The target was a polymerase beta nucleotidyltransferase domain-containing protein from Geobacteraceae.

Target sequence: MIHADKEKLKRELVAALAVDENVEKIVIFGSFTRSATPHDMDVAVFCDSKDDYLTLALALRRKLRSLSNVIPIDLLPVTVPYDPASVFLQEINKGEVVYEKRH

Starting nanobody, numbered sequentially rather than by an antibody scheme: QVQLQESGGGLVQPGGSLRLSCAASGRTFSGYPMSWFRQAPGKEREFVAVAPGLTRITFYADSVQGRFTVSRDDAKNTVYLQMNSLKPEDTAVYYCAIQPNFGSLDDPDYWGQGTQVTVSA

Computed backbone of the complex, before any changes:
């Protein structure tokens, strides 16, 4: 069932990433949110981190290795805090928040 | 020593096209965000486009969406900006920028010298 398959993908995404204490919020955006049969998953991962950009991005990709075999994933780390006026947030803000860390 | 060198600017008529290039040297930036900014006379520098690196996702300022395309060639350590349907308000000095540290993409660490783009009848 197509809707149930998307919900399973969302749960697997959250399970893979939310174990990382630096991950504050996860947003799925782009065509995945609009399609019953998505071909890929665009994911913004909001992180509170001071790491080198490439180091962080590759670490997050490694956590998604198994899920990436099921559906292609384009992953974008986003700094926390962020500028709410940033152009990067326009497309991401149209997405679905699937995880947000409680403080 | 890191250097960023833009090229491809010039004078063009409204509706025309230009392609800017920015070559980085001194270290490799494969997989790091590479971006374009611009500054018109009397205005603050503004974001134009970014190619974040490891993803095919790109972002654009609203004023250029649909007209400009950012791309990169990591083997040449180079970022490009294809500018189509140019308007007089696109007149500015265009800068490339690179951000190896994780942080706001509005505040890159390395900047080029800039290349002038002038759109005039």
């Amino acid at each position: 069932m197509i809707h149930a398959d998307k919900e399973k993908l969302k749960r697997e995404l959250v399970a893979a990433l939310a174990v990382d204490e630096n991950v504050e919020k996860i947003v799925i955006f782009g065509s995945f949110t609009r399609s019953a049969t998505p071909h890929d998953m665009d994911v913004a991962v909001f992180c509170d981190s001071k790491d080198d950009y490439l180091t962080l991005a590759l670490a997050l990709r490694r956590k998604l290795r198994s899920l990436s075999n099921v559906i292609p994933i384009d992953l974008l780390p986003v700094t926390v805090p962020y500028d709410p006026a940033s152009v990067f947030l326009q497309e991401i803000n149209k997405g679905e928040v699937v995880y947000e860390k409680r403080h | 020593q890191v250097q960023l060198q833009e090229s491809g600017g010039g004078l063009v008529q409204p509706g025309g096209s230009l392609r800017l290039s920015c070559a980085a040297s001194g270290r490799t930036f494969s997989g790091y965000p590479m971006s374009w900014f611009r500054q018109a006379p009397g205005k603050e520098r503004e974001f134009v486009a970014v190619a974040p690196g490891l993803t095919r996702i790109t972002f654009y300022a609203d004023s250029v969406q649909g007209r400009f395309t950012v791309s990169r060639d990591d083997a040449k350590n180079t970022v490009y900006l294809q500018m189509n349907s140019l308007k007089p308000e696109d007149t500015a000095v265009y800068y490339c920028a690179i951000q190896p540290n994780f942080g706001s993409l509005d505040d890159p660490d390395y900047w080029g010298q800039g290349t002038q783009v002038t759109v005039s009848a």

All structures and effects on binding described here were computed, not measured.

The first mutant carried Phe102Tyr in CDR3, where the phenylalanine had rested against target Tyr53 and Val78. Predicted affinity fell. The tyrosine lost both contacts and only grazed target Thr79. Its added hydroxyl was probably a poor match for this largely nonpolar spot.

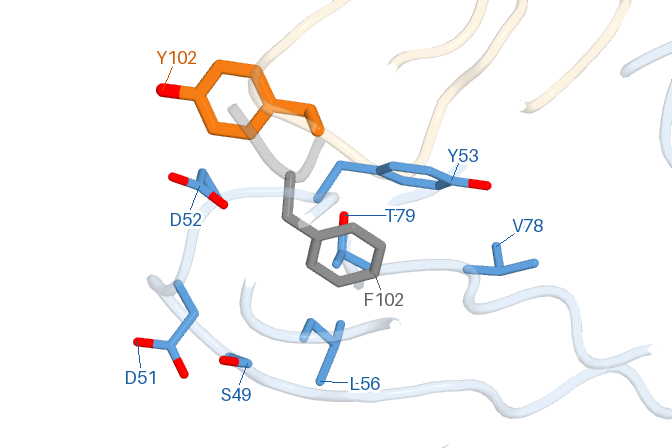
Phe102Tyr near target Tyr53, Val78 and Thr79, with the old side chain gray, the new one orange and target residues blue. Only one of the repeated predictions is pictured each time, with dashes for its possible hydrogen bonds; the discussion ignores those that don't recur across predictions.

Ile57Thr and Phe59Leu were made together in CDR2. Ile57 had lain against target Phe29, Asp42 and Asp74, and Phe59 against target Leu76, Phe88 and Ile92. The result was a large predicted loss. Thr57 kept Phe29 and hydrogen-bonded to Asp42, but Leu59 made only faint contact with target Leu76, Phe88 and Glu91. Shrinking both side chains likely left the hydrophobic surface poorly covered.

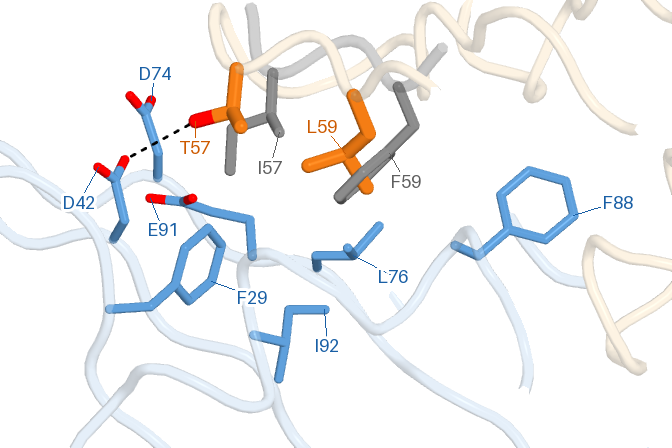
Ile57Thr and Phe59Leu with target Phe29, Asp42, Leu76 and Phe88.

Pro100Asn and Asn101Asp changed neighboring CDR3 residues that had only brushed target Tyr53. This mutant was expected to be a weaker binder. Asn100 stayed peripheral, Asp101 moved against Tyr53, and binder Pro52 lost its backbone hydrogen bond to that tyrosine. A negative charge near target Asp51 and Asp52 may have been unfavorable, although the replacements were not separated.

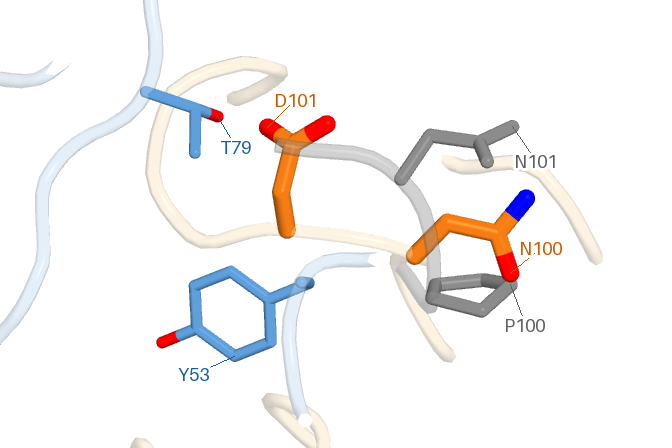
Pro100Asn and Asn101Asp near target Tyr53 and Thr79, with the old binder laid onto the new pose.

Pro52Met replaced a CDR2 proline that touched target Leu76 and made a backbone hydrogen bond to target Tyr53. Predicted affinity decreased. Methionine kept both interactions and added packing against Tyr53, but binder Thr55 lost its hydrogen bond to target Asp74, and binder Ile57 drew away from target Asp42. The rigid proline may have helped position the rest of the loop.

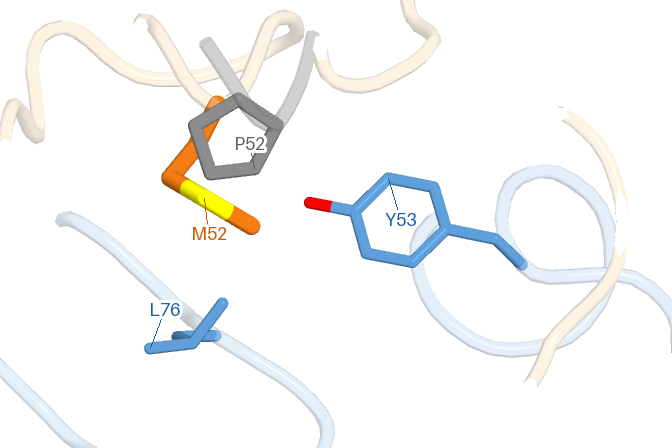
Pro52Met beside target Tyr53 and Leu76.

Arg56His was paired with Phe59Tyr in CDR2. Arg56 had formed salt bridges with target Asp40 and Asp74, while Phe59 sat in the hydrophobic patch around target Phe88. Predicted affinity fell sharply. The complex could not be modelled reliably, so no new contacts could be read. Histidine's mostly neutral ring and tyrosine's polar hydroxyl were both plausible causes.

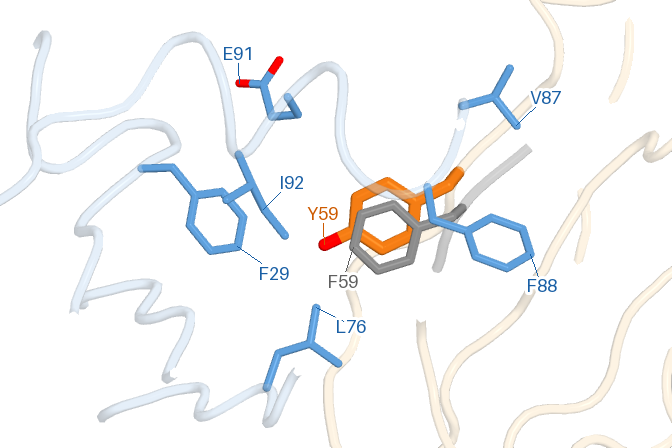
Phe59Tyr among target Phe29, Leu76, Phe88 and Ile92.

The next mutant combined Ile57Tyr with Asp106Ser. Ile57 had touched target Phe29, Asp42 and Asp74, whereas Asp106 in CDR3 had no consistent partner. There was a predicted loss. Tyr57 kept Phe29 and hydrogen-bonded to Asp42 but lost Asp74, and the backbone bond from binder Pro52 to target Tyr53 disappeared. Since Ser106 also stayed clear of the target, a poorer fit of the ring at position 57 seemed the likelier reason.

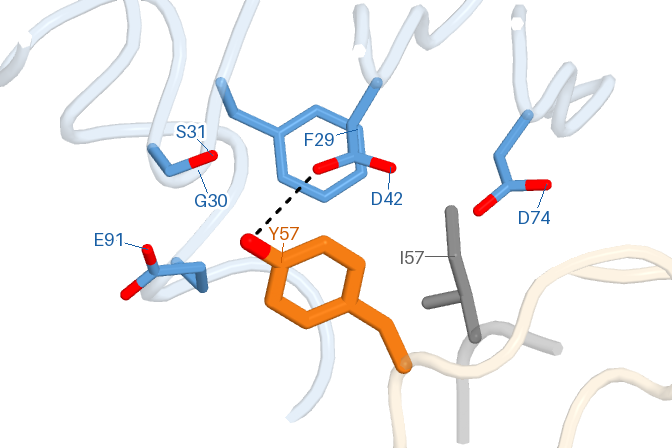
Ile57Tyr with target Phe29, Asp42 and Asp74.

Thr55Tyr and Asp106Phe put aromatic rings in place of a CDR2 threonine that hydrogen-bonded to target Asp74 and an aspartate with no lasting contact. The mutant was expected to be a much weaker binder. Its placement on the target was too uncertain to interpret. Losing the threonine's hydrogen bond may have contributed, but the size of the drop went unexplained.

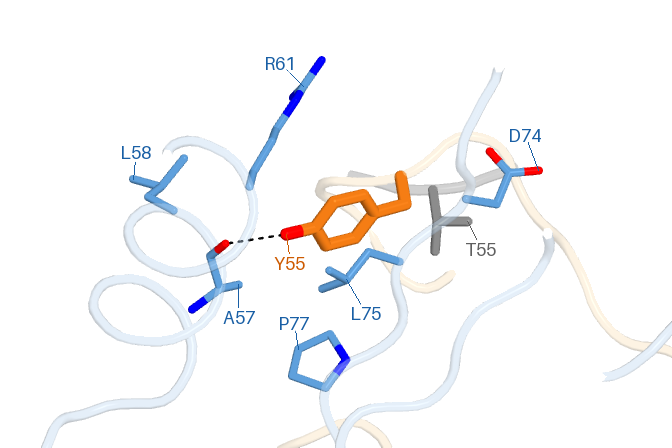
Thr55Tyr near target Ala57, Arg61, Asp74 and Pro77.

Gly31Asp in CDR1 came with Gly103Glu in CDR3. Gly31 had skimmed target Tyr53 and Leu54, and Gly103 target Thr79. Predicted affinity decreased. Asp31 lay against target Leu54, while Glu103 reached target Val78 and Phe88 and hydrogen-bonded to Thr79, including its backbone. Contacts around target Tyr53 were reshuffled. Placing carboxylates against nonpolar residues, or losing glycine's backbone freedom, may have cost more than the new contacts returned.

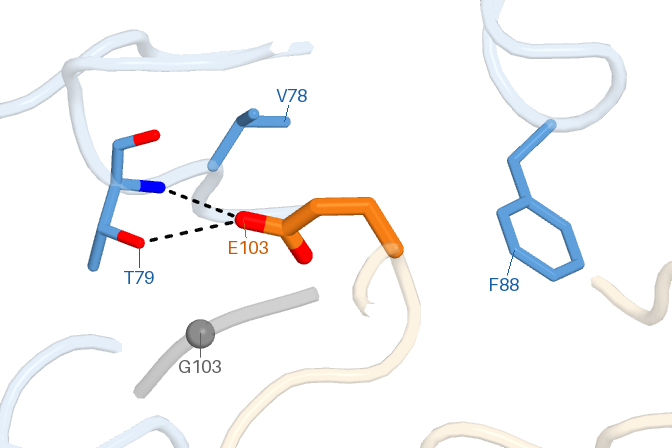
Gly103Glu with target Val78, Thr79 and Phe88, with the old binder laid onto the new pose.

Tyr32Asn and Pro52Asn altered CDR1 and CDR2 together. Tyr32 had hydrogen-bonded to target Asp52 and covered target Asp52, Tyr53 and Leu54, while Pro52 met target Tyr53 and Leu76. A large predicted loss followed. Asn32 kept only a faint touch on Tyr53, and Asn52 hydrogen-bonded to Tyr53 but left Leu76. The small polar amides apparently could not supply the packing of the rings they replaced.

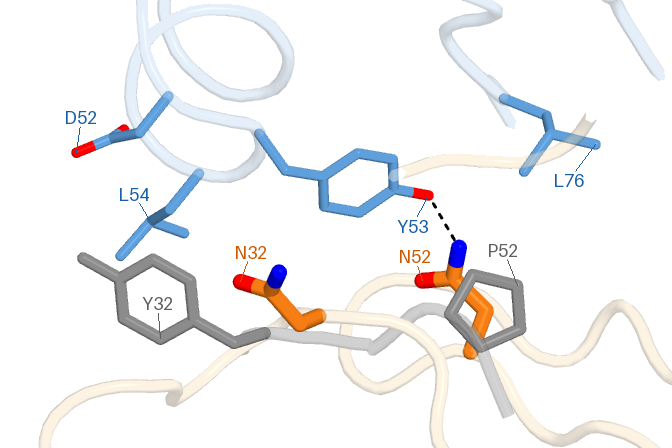
Tyr32Asn and Pro52Asn with target Asp52, Tyr53, Leu54 and Leu76.

Phe102Tyr was tried with Leu105Phe, also in CDR3. Phe102 had rested on target Tyr53 and Val78, and Leu105 had just reached target Phe88. Predicted affinity fell. Tyr102 shifted to target Thr79, and Phe105 settled against target Tyr53, Leu76 and Phe88, while binder framework residue Phe47 lost Phe88. New hydrogen bonds appeared elsewhere, but the added contacts seemingly did not make up for the tyrosine, which had been unfavorable alone.

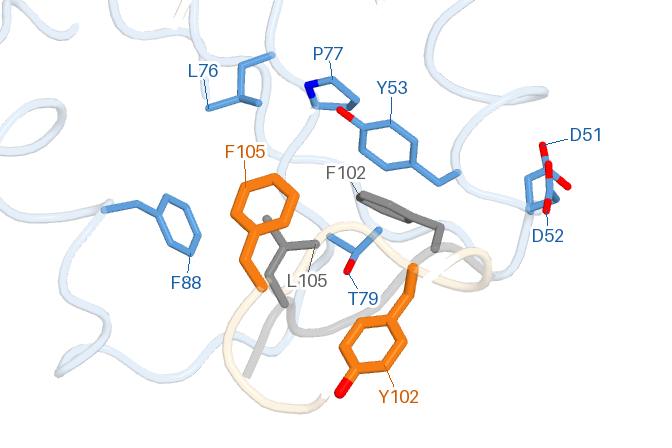
Phe102Tyr and Leu105Phe with target Tyr53, Leu76, Thr79 and Phe88.

Phe59Leu and Phe102Tyr replaced the ring lying on target Leu76, Phe88 and Ile92 and the ring lying on target Tyr53 and Val78. A weaker binder was predicted. Leu59 held only Phe88, and Tyr102 made slight contact with target Thr79. Binder Ile57 picked up Leu76, but both hydrophobic patches had lost coverage, which probably accounted for the result.

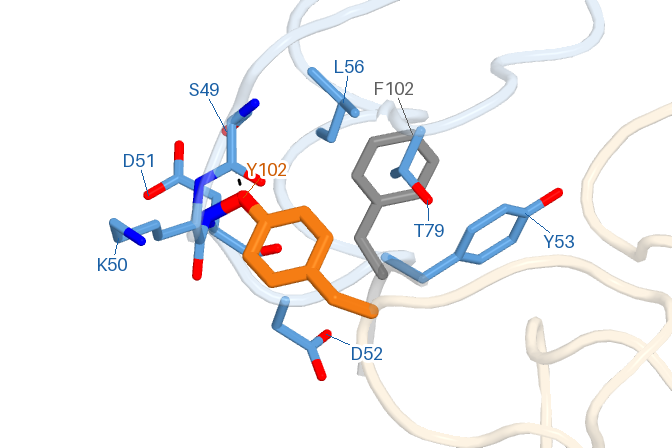
Phe102Tyr near target Asp52, Tyr53 and Thr79.

Asp106Trp was then tested alone, at a CDR3 position with no stable contact. Predicted affinity was essentially unchanged, and the starting design remained the running best. The tryptophan only brushed target Asp83. This tolerance suggested that the earlier losses involving position 106 owed more to the accompanying replacements at 55 and 57.

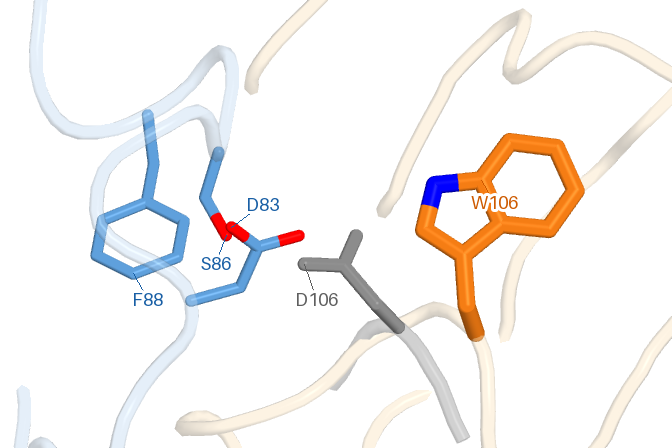
Asp106Trp near target Asp83, Ser86 and Phe88.

Thr55Trp and Arg56Tyr changed the CDR2 residues that bonded to target Asp74 and, in the arginine's case, Asp40. Predicted affinity decreased. Trp55 spread across target Ala57, Arg61, Asp74, Leu75 and Pro77, showing that the model had room for a large ring there. Tyr56 made only a backbone hydrogen bond to Asp74. The broader packing likely failed to repay the lost salt bridges and threonine hydrogen bond.

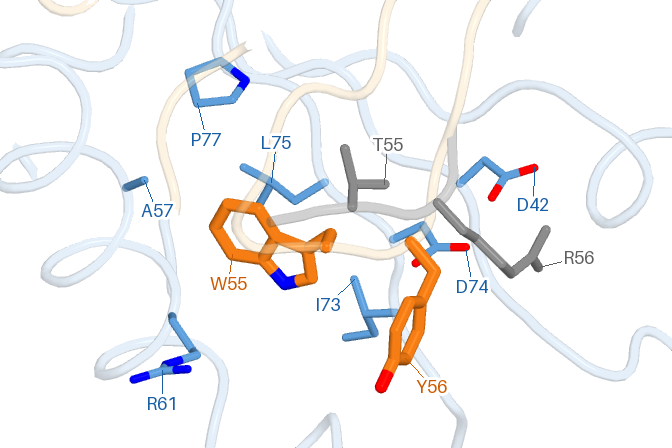
Thr55Trp and Arg56Tyr with target Ala57, Arg61, Asp74 and Pro77.

Arg56Asn was combined with Phe59Tyr, replacing the partner of target Asp40 and Asp74 and the ring beside target Phe88. Predicted affinity dropped steeply. As with histidine at 56, no dependable binding arrangement emerged. Both mutants removed the positive charge and added a hydroxyl at 59, so the two effects could not be told apart.

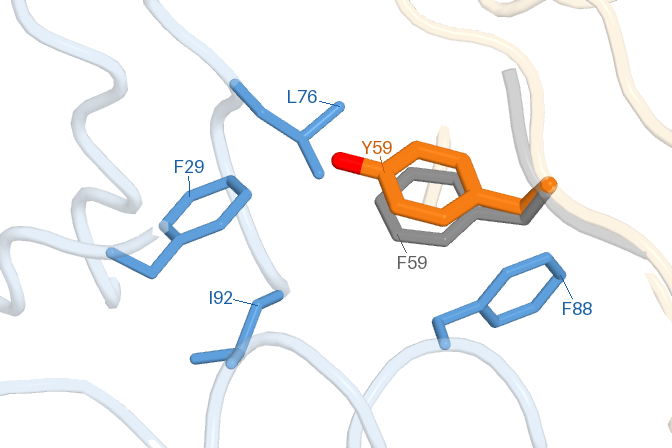
Phe59Tyr with target Phe29, Leu76, Phe88 and Ile92, with the mutant laid onto the earlier design's pose.

Pro100Arg replaced the CDR3 proline that had only lightly met target Tyr53. Predicted affinity rose, and this mutant became the running best. Arg100 formed a salt bridge with target Asp52 and a hydrogen bond between its backbone and that of Tyr53. Binder Gly53 and Arg56 gained backbone hydrogen bonds to target Tyr53 and Asp74, respectively, although binder Tyr32 and Phe47 lost some packing. The positive charge probably suited this acidic loop, and removing proline may have freed the backbone to pair with the target.

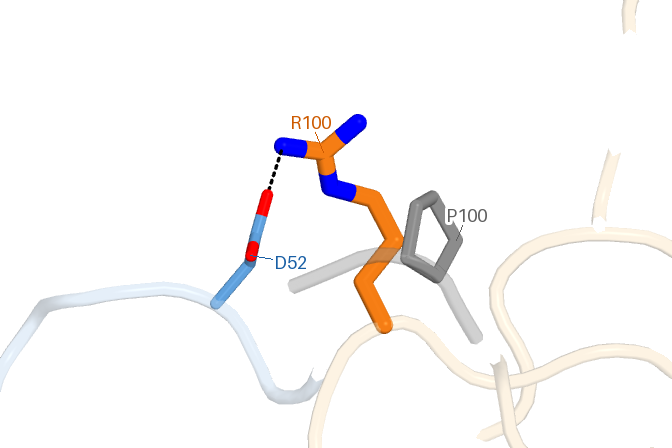
Pro100Arg beside target Asp52.

On that background, Arg56Glu reversed the charge of the residue that formed salt bridges with target Asp40 and Asp74 and also bonded to Asp74 through the backbone. The outcome was a predicted loss. Glu56 hardly reached Asp74, binder Gly53 lost its bond to target Tyr53, and binder Phe102 left target Val78. Repulsion from the aspartates was a likely cause, and this single replacement supported a need for positive charge at 56.

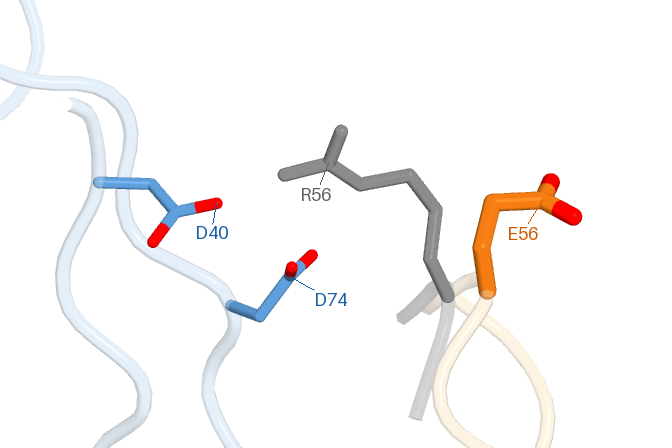
Arg56Glu with target Asp40 and Asp74.

Gly31Ile added a branched side chain where CDR1 skimmed target Tyr53 and Leu54. Predicted affinity stayed about level, and the replacement was not kept. Ile31 touched the same residues just as lightly. Binder Leu54 gained a backbone hydrogen bond to target Arg61, while binder Tyr32 lost its bond to target Asp52. These and other small shifts appeared to cancel out.

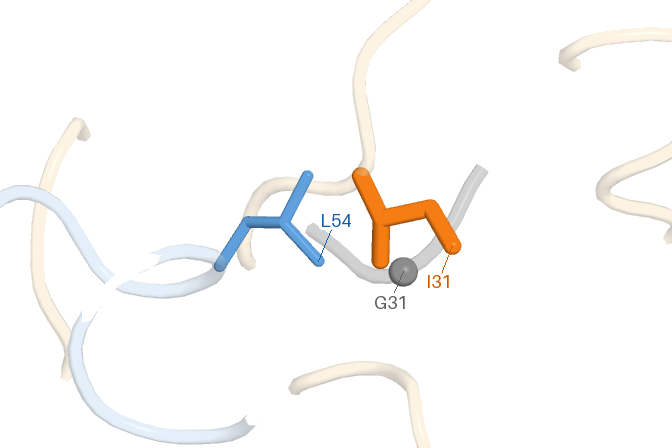
Gly31Ile next to target Leu54.

Gly53Ser and Phe59Leu were paired in CDR2, where Gly53 made a backbone hydrogen bond to target Tyr53 and Phe59 covered target Leu76, Phe88 and Ile92. This mutant was expected to bind more weakly than the running best. Ser53 preserved the bond, but Leu59 lay against target Glu91 instead of the hydrophobic patch, and binder Leu54 lost target Leu58. Poor filling by leucine fitted the earlier mutants at 59, though a cost from serine could not be excluded.

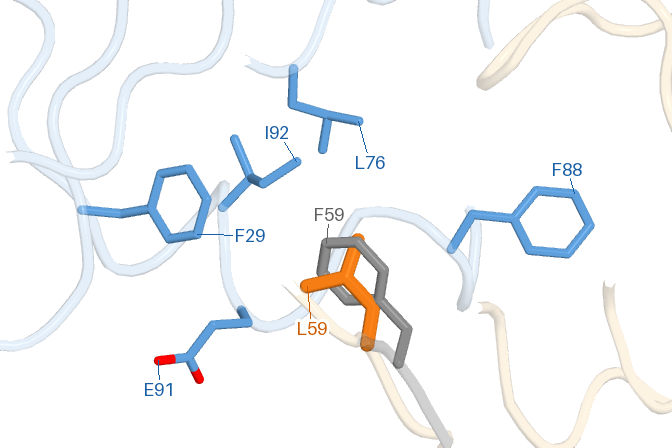
Phe59Leu with target Leu76, Phe88, Glu91 and Ile92.

Arg100Lys and Asn101Arg were made together in CDR3. Arg100 had held the salt bridge to target Asp52 and the backbone bond to target Tyr53, while Asn101 loosely bordered target Asp51, Asp52, Tyr53 and Thr79. Predicted affinity increased, making this the running best. Lys100 kept the backbone bond without the salt bridge, and binder Pro52 lost its own bond to Tyr53. Arg101 hydrogen-bonded to the backbone of target Ser49, Lys50 and Asp51 and lay against Lys50 and target Thr79. Its long side chain, rich in hydrogen-bond donors, plausibly suited that loop's carbonyls, but neither replacement was tested alone.

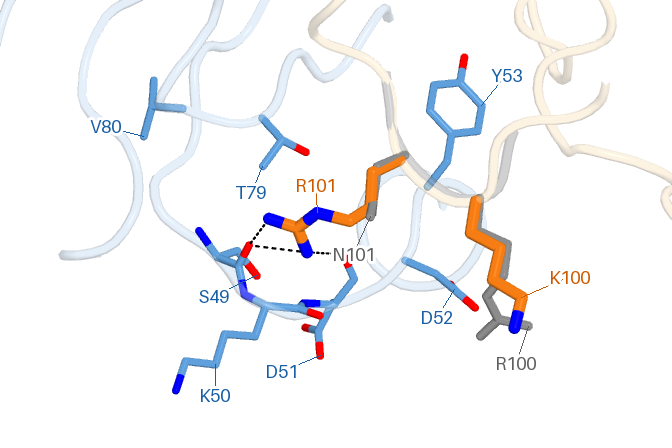
Arg100Lys and Asn101Arg with target Ser49, Lys50, Asp51, Asp52, Tyr53 and Thr79.

That mutant was the best design overall. It differed from the start by Pro100Lys and Asn101Arg, had a confidently modelled interface and was expected to be the stronger binder.

Final sequence: QVQLQESGGGLVQPGGSLRLSCAASGRTFSGYPMSWFRQAPGKEREFVAVAPGLTRITFYADSVQGRFTVSRDDAKNTVYLQMNSLKPEDTAVYYCAIQKRFGSLDDPDYWGQGTQVTVSA

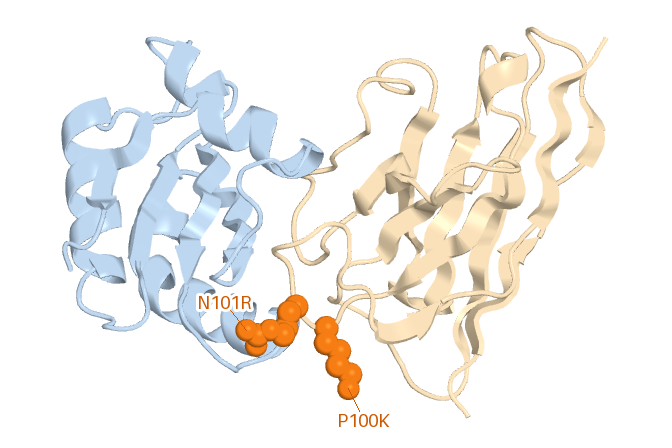
The whole final complex, with the target pale blue, the binder pale orange and side chains that differ from the start as orange spheres.

Overall, the predictions favored a hydrophobic center flanked by positive charge. In the center, binder Phe59 covered target Leu76, Phe88 and Ile92, and binder Phe102 ended up against target Tyr53, Leu76, Val78 and Phe88. They were supported by the compact binder residues Pro52, on target Tyr53 and Leu76, and Ile57, on target Phe29. Binder Tyr32 supplied both a ring against target Leu54 and a hydrogen bond to target Asp52.

On one flank, the predictions favored a small hydrogen-bonding threonine at binder position 55 and arginine at 56, both facing target Asp74. On the other, they favored long basic side chains at 100 and 101, with backbone pairing to target Tyr53 and hydrogen bonds to the target loop from Ser49 to Asp51. Binder positions 31 and 106 accepted larger hydrophobic residues without predicted benefit.

The clearest replacements to avoid, each a predicted loss on its own, were tyrosine at 102, methionine at 52 and glutamate at 56. Leucine or tyrosine at 59 and acidic residues at 31, 101 or 103 also appeared only in mutants predicted to be weaker, though always alongside another replacement. Extra contacts were generally not favored when they came at the expense of the existing phenylalanine packing or charge pairing.